Target, a DUF7768 domain-containing protein from Anaerovibrio: MTKVYVASPLRGNIKANISKAQWYARFVMEVGYLPIAPHIYFTQFLRDYIPEERDKALEMNRELLAWCDQLWVFGSFISEGMRQEINFAKEAGMTIRYFTEELEEKHDI

Starting binder, a nanobody: QVQLVESGGGLVQAGGTLKLSCAASGSISSMVVLAWYRQAPGKQRELVASILRGGFENYADSVKGRFTISKDNAENTLYLRMNSLKPEDTAVYYCKALDFRPGEFIDYWGQGTQVTVSS

A model of the two together, with the target as the first chain:
């Protein structure tokens, strides 16, 4: 089963961003892929506002991204964390796809 | 509020071709995912193929190169063209449409059409 890393914002309105990430993960599953959405998983037991816990989550995110086959990026805002994920995926030659928050694929990236 | 009705199933010999249709009672152009699933007796329902609103297609490994998913937004119809059919393709085939509204997904399922592939 193709593993797809779900890249979307966390910081800002964290509750809203987690809810959106759940929608993005559901969408990936409905396409027929395995969604890997670490920011909805790790926030269950790591507190983003604690710097050491955030740094650990980002470290684990990078390990999960390296195990994935593709990177799917959601939304118009690209955080610094998301930019690092995109750069990693480009250097690794991973397929990258971009979607709006309305789940429309962007073709002009 | 969208109804999906599959047609085009039937009995076919191995190596044969079938084209399934899924007629929708409403617009399919806004659906974020359209898909075909199948269920053989005693097995779990499995994804066969999917197509995104923007045209990206995905296929189960067991049907890659033999099956083609397509859609006609003007006719509100989803298709599955099945070539080089095998006895293991015998199943009930279901059409699925996934709508996305702010804050929720809405699933629409057809009632299914039987495909039987004889050896």
């Amino acid at each position: 089963m193709t593993k797809v890393y779900v890249a979307s914002p966390l910081r800002g309105n964290i509750k809203a961003n987690i809810s959106k990430a759940q929608w993005y993960a559901r969408f990936v599953m409905e396409v027929g892929y395995l969604p890997i959405a670490p920011h909805i998983y790790f926030t269950q037991f790591l507190r983003d506002y604690i710097p050491e816990e955030r740094d650990k989550a980002l470290e684990m995110n990078r390990e999960l991204l390296a195990w994935c086959d593709q990177l799917w990026v959601f939304g118009s805002f690209i955080s610094e964390g998301m930019r690092q994920e995109i750069n990693f995926a480009k250097e690794a030659g991973m397929t990258i796809r971009y979607f709006t928050e309305e789940l429309e694929e962007k073709h002009d990236i | 509020q969208v109804q999906l009705v599959e047609s085009g199933g039937g009995l076919v010999q191995a190596g044969g071709t079938l084209k399934l249709s899924c007629a929708a009672s409403g617009s399919i152009s806004s659906m974020v995912v359209l898909a075909w699933y199948r269920q053989a007796p005693g097995k779990q329902r499995e994804l066969v193929a999917s197509i995104l609103r923007g045209g990206f297609e995905n296929y189960a490994d067991s049907v890659k190169g033999r099956f083609t998913i397509s859609k006609d937004n003007a006719e509100n119809t989803l298709y599955l063209r099945m070539n080089s059919l095998k006895p293991e393709d015998t199943a009930v085939y279901y059409c699925k449409a996934l709508d996305f509204r702010p804050g929720e997904f809405i699933d629409y399922w057809g009632q299914g059409t039987q495909v039987t592939v004889s050896s």

Residues are numbered sequentially along each chain, without an antibody numbering scheme. The target site combines helical residues W23, R26, F27, E30 and V31 with nearby strands and loops, including Y33 and the acidic stretch from E101 to E105. The binder's CDR1 and CDR3 cover the helical face, while CDR2 reaches the loops and strands. All structures here are models, and their effects on binding are computed rather than measured.

## Mutant 1: F100->Y

F100->Y in CDR3 is expected to reduce affinity. Either ring rests against target W23, E102 and L103, so the contacts do not explain the difference. The added hydroxyl may be costly to bury without a hydrogen-bond partner.

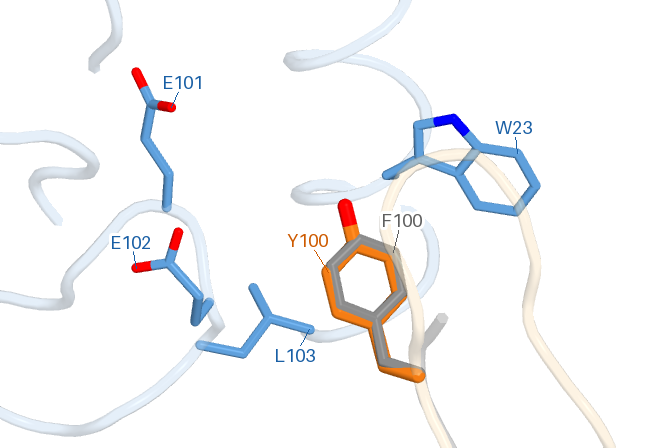
F100->Y near target W23, E102 and L103, with the old side chain gray, the new one orange and target residues blue. Each close-up shows one of several predicted models, with close polar atoms joined by dashes; a bond that most other predictions lack is treated as absent in the text.

## Mutant 2: L98->P and F105->M

Together, L98->P and F105->M in CDR3 lower predicted affinity. Proline still touches target E30, as leucine does. Methionine keeps target W23 but gives up phenylalanine's contacts with R26, F27 and L103. Binder F100 trades target E102 for R26 and F27, apparently without compensating, though neither mutation can be blamed alone.

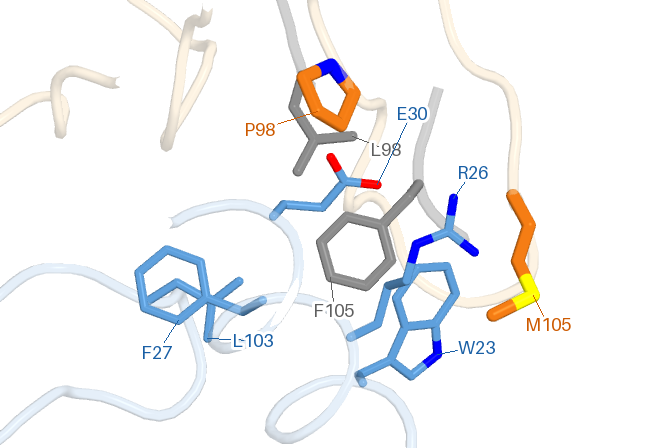
L98->P and F105->M with target W23, R26, F27, E30 and L103.

## Mutant 3: F105->Y

With F105->Y, affinity is expected to fall sharply. The original ring lies against target W23, R26, F27 and L103. The mutant cannot be placed reliably on the target, leaving no new contacts to interpret.

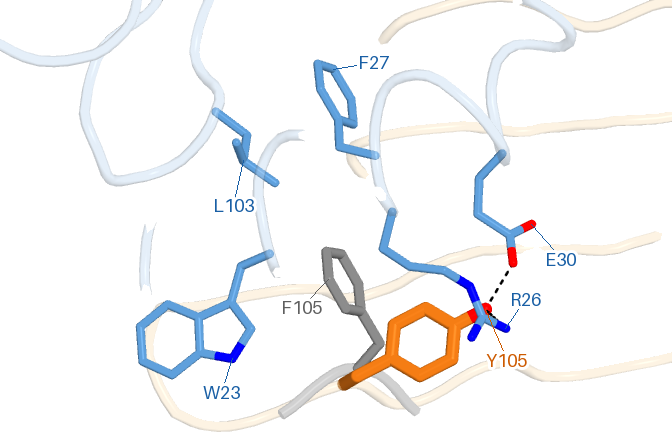
F105->Y with target W23, R26, F27 and L103.

## Mutant 4: R53->K and G54->S

The CDR2 pair R53->K and G54->S is expected to enhance affinity. Lysine loses arginine's hydrogen bond to the target E102 backbone, but keeps the salt bridge to E104 and lies against that residue. Where glycine only grazes target H107, serine touches and hydrogen-bonds to E105. A positive charge beside a hydroxyl plausibly suits this acidic loop, although their contributions cannot be separated. Both join the running best.

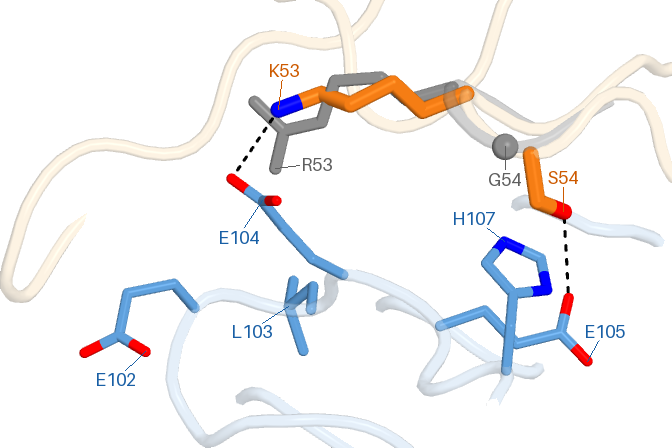
R53->K and G54->S with target E102, E104, E105 and H107.

## Mutant 5: V33->L

Predicted affinity rises with V33->L in CDR1. The longer side chain keeps target E30 and exchanges F27 for V31, while binder L52 lets go of V31. Leucine may fit this stretch of helix more snugly, and it is carried forward.

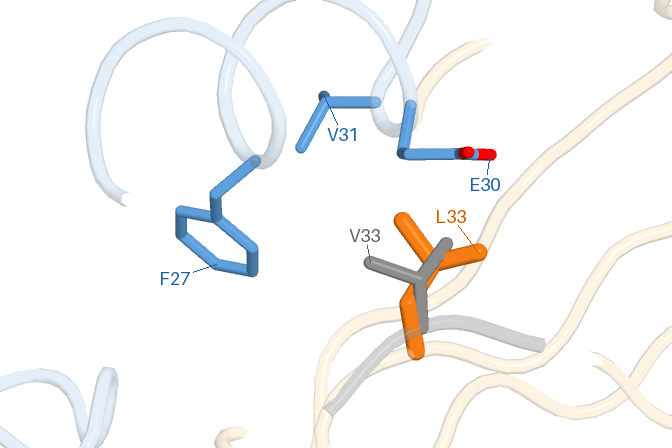
V33->L with target F27, E30 and V31.

## Mutant 6: L33->I and L98->R

Combining L33->I with L98->R is expected to reduce affinity greatly. In the running best, both leucines touch target E30, and binder L33 also meets V31. The mutant yields no dependable binding mode, so it is unclear whether isoleucine's branching, arginine's bulk and charge, or both are responsible.

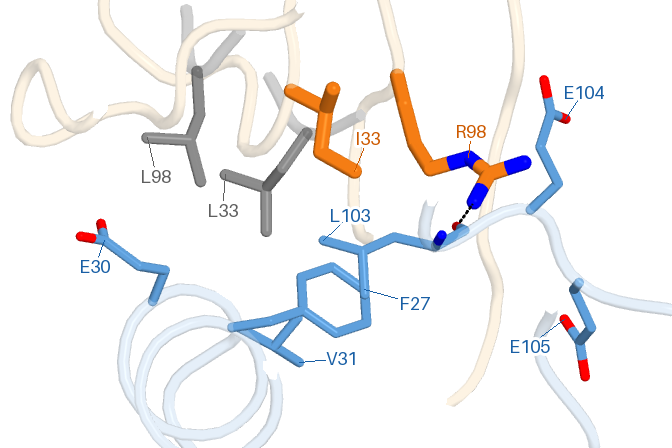
L33->I and L98->R with target F27, E30 and V31.

## Mutant 7: S50->L

S50->L in CDR2 brings a large predicted loss of affinity. Leucine still touches target V31 but cannot make serine's hydrogen bond to its backbone. Binder L52, S54 and F56 also lose packing against target F99, E105 and Y33, respectively, suggesting that the bulkier residue displaces CDR2.

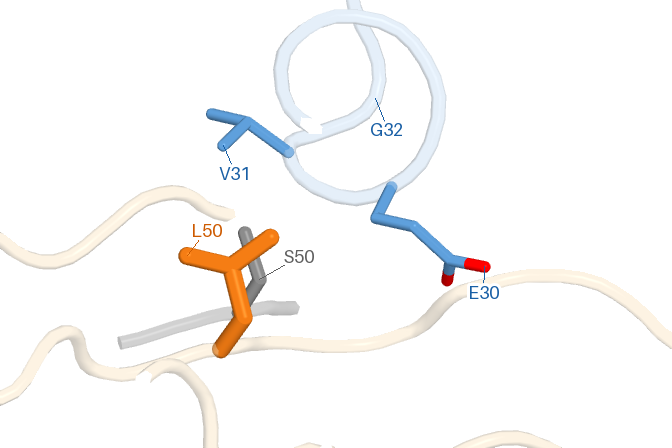
S50->L with target E30, V31 and G32.

## Mutant 8: F105->Y

Tried on the updated running best, F105->Y is expected to reduce affinity. This time tyrosine keeps phenylalanine's packing against target W23, R26, F27 and L103, and adds hydrogen bonds to the W23 and F27 backbone. The contacts alone do not account for the loss; perhaps those bonds fail to repay the cost of stripping water from the hydroxyl.

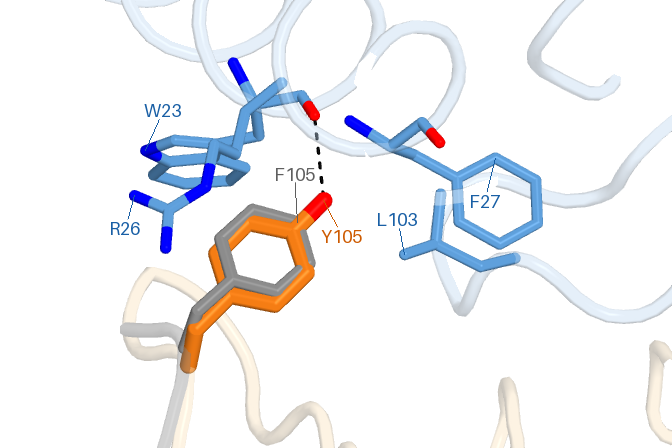
F105->Y with target W23, R26, F27 and L103.

## Mutant 9: P102->G

The CDR3 mutation P102->G is expected to enhance affinity. Neither residue touches the target consistently, so any explanation is indirect. Replacing rigid proline with flexible glycine may help the loop seat binder F100 and F105. Glycine stays in the running best.

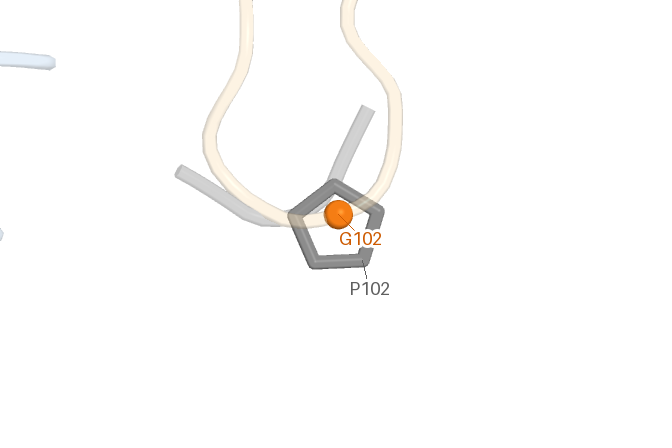
P102->G, with no target residue close enough to be drawn.

## Mutant 10: S54->K

S54->K leaves expected affinity essentially unchanged. Serine's hydrogen bond and packing with target E105 give way to a salt bridge with E104 and packing against E104 and H107. Binder F56 also reaches target W72. One polar interaction seems to substitute for another, and serine is retained.

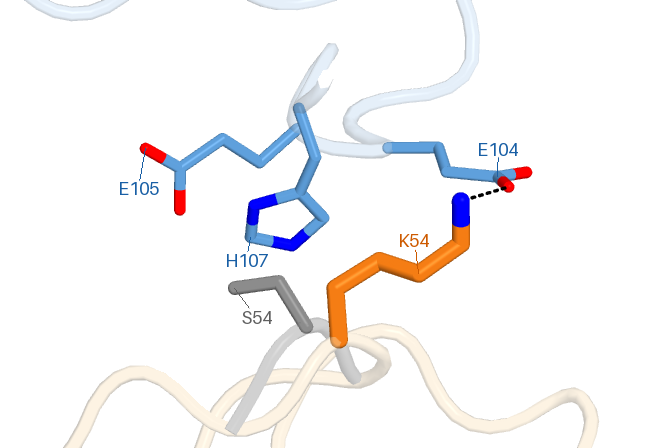
S54->K with target E104, E105 and H107.

## Mutant 11: S54->I

Affinity is predicted to decline with S54->I. Isoleucine touches target E105 and H107 but forfeits the hydrogen bond to E105. Binder K53 loses its packing against target E104, while binder S50 gains packing against V31. Nonpolar contact appears a poor replacement for a polar interaction on this acidic loop.

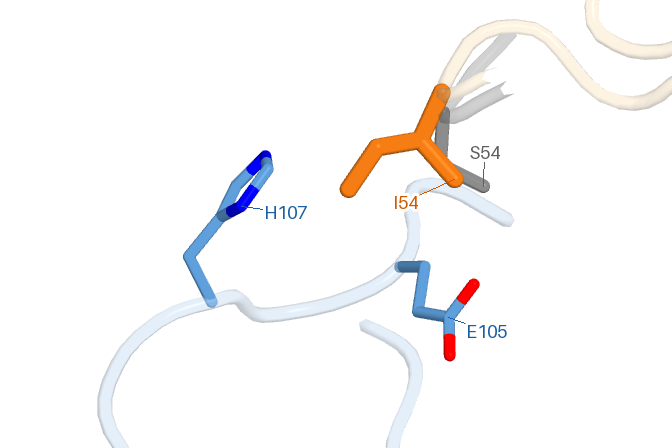
S54->I with target E105 and H107.

## Mutant 12: D107->H

A steep drop in affinity is expected from D107->H in CDR3. Aspartate forms a salt bridge with target R26, despite lying near the like-charged E30. Histidine makes no lasting contact and the binder adopts a different pose, suggesting that the bridge helps orient it.

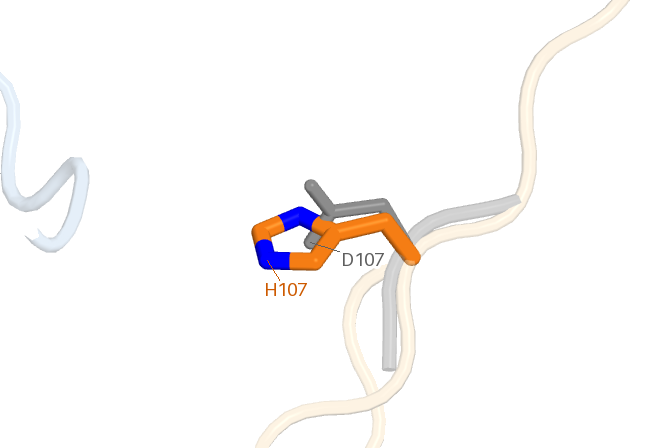
D107->H with the old binder laid onto the new pose and no target residue close enough to be drawn.

## Mutant 13: L52->Y and F56->M

L52->Y and F56->M in CDR2 are together expected to reduce affinity substantially. Tyrosine keeps target F99 and gains V31 and W72, but loses F27. Methionine keeps target R97 but loses Y33. Binder V32 and S54 also lose packing against target F27 and E105, respectively. Weaker coverage of the target's F27 and Y33 rings may matter, but neither mutation is tested alone.

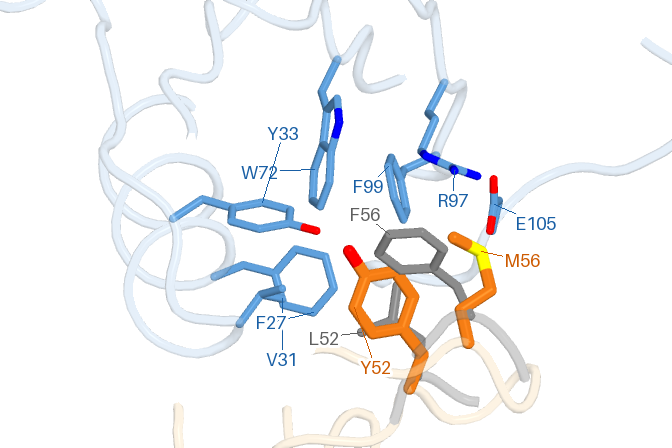
L52->Y and F56->M with target F27, V31, Y33, W72, R97 and F99.

## Mutant 14: L33->F

Predicted affinity falls markedly with L33->F. Like leucine, the ring touches target E30 and V31. However, binder S50 loses its hydrogen bond to the V31 backbone, and binder F56 its contact with target Y33. The ring probably takes up room that CDR2 needs.

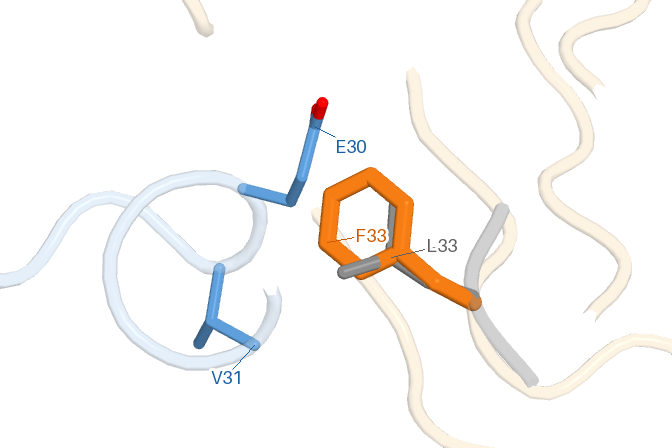
L33->F with target E30 and V31.

## Mutant 15: F100->V

F100->V is expected to weaken affinity considerably. Valine keeps target W23 but no longer reaches E102 or L103. Phenylalanine's broad ring appears necessary to span the gap between the target's helix and loop.

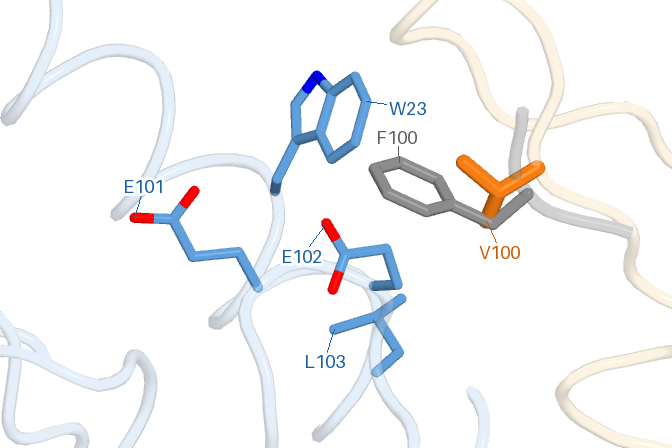
F100->V with target W23, E102 and L103.

## Mutant 16: S54->N and D107->R

For S54->N with D107->R, the prediction is much lower affinity. Asparagine preserves the hydrogen bond to target E105 but not the packing. Arginine replaces the salt bridge to target R26 with a like-charge encounter. That reversal is the likelier cause, given mutant 12, although it is not isolated here.

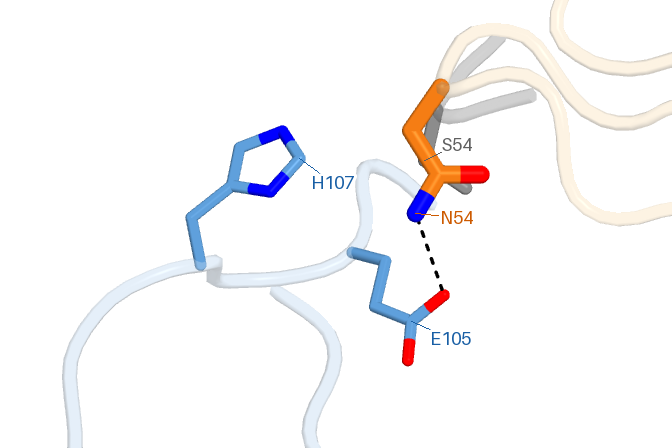
S54->N with target E105 and H107.

## Mutant 17: L98->D

L98->D is expected to cut affinity sharply. Leucine's packing against target E30 is replaced by one negative charge facing another. Binder D107 also moves away from E30 and loses its salt bridge to R26, so repulsion may be pushing CDR3 off the helix.

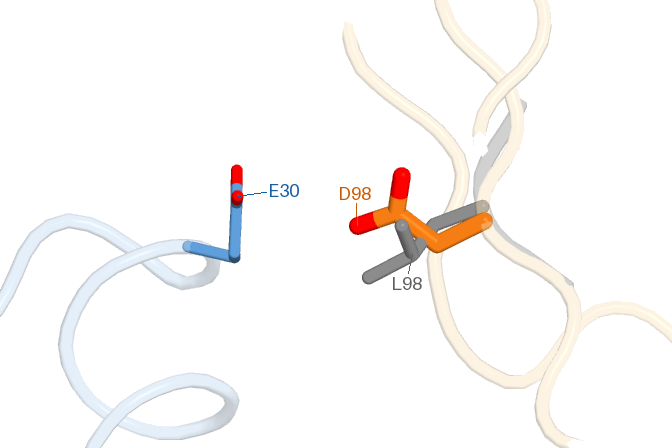
L98->D with target E30.

## Mutant 18: F105->M

On its own, F105->M lowers expected affinity. Methionine holds on to target R26 but loses W23, F27 and L103, and binder D107 again parts from R26 and E30. A flexible chain seems unable to fill this patch as a flat ring does.

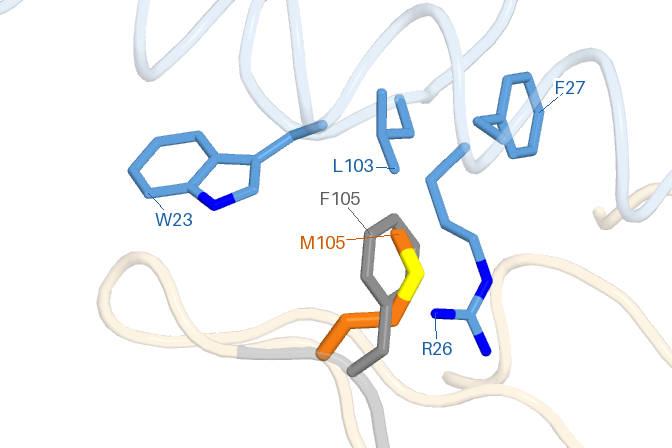
F105->M with target W23, R26, F27 and L103.

## The resulting design

The best design overall is mutant 9: QVQLVESGGGLVQAGGTLKLSCAASGSISSMVLLAWYRQAPGKQRELVASILKSGFENYADSVKGRFTISKDNAENTLYLRMNSLKPEDTAVYYCKALDFRGGEFIDYWGQGTQVTVSS

It carries V33->L, R53->K, G54->S and P102->G. Its interface is modelled with confidence, and its predicted affinity is far higher than that of the starting binder.

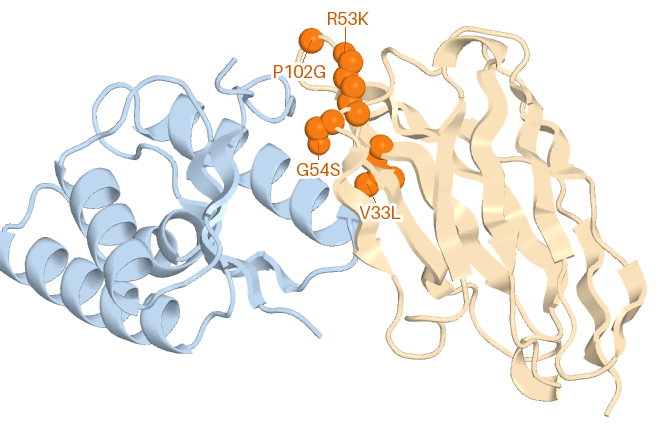
The whole final complex, with the target pale blue, the binder pale orange and side chains that differ from the start as orange spheres.

Against the target's W23, F27 and L103 patch, the predictions favor phenylalanine at binder positions 100 and 105, over both tyrosine and the nonaromatic residues tried. Between them, glycine at 102 is preferred to proline. Aspartate at binder 107 pairs with target R26, while binder K96, never varied, pairs with E30. Leucine suits binder 98, where a negative charge is best avoided.

Around target V31, size appears decisive: the models prefer leucine at binder 33 to valine or phenylalanine, and a small hydrogen-bonding serine at 50 to leucine. Binder L52 and F56 are best kept for their packing against target F27, F99, Y33 and R97, with binder N58 supplying hydrogen bonds to V31 and Y33. Facing target E104 and E105, the predictions favor lysine at binder 53 together with serine or lysine at 54, rather than a nonpolar side chain there.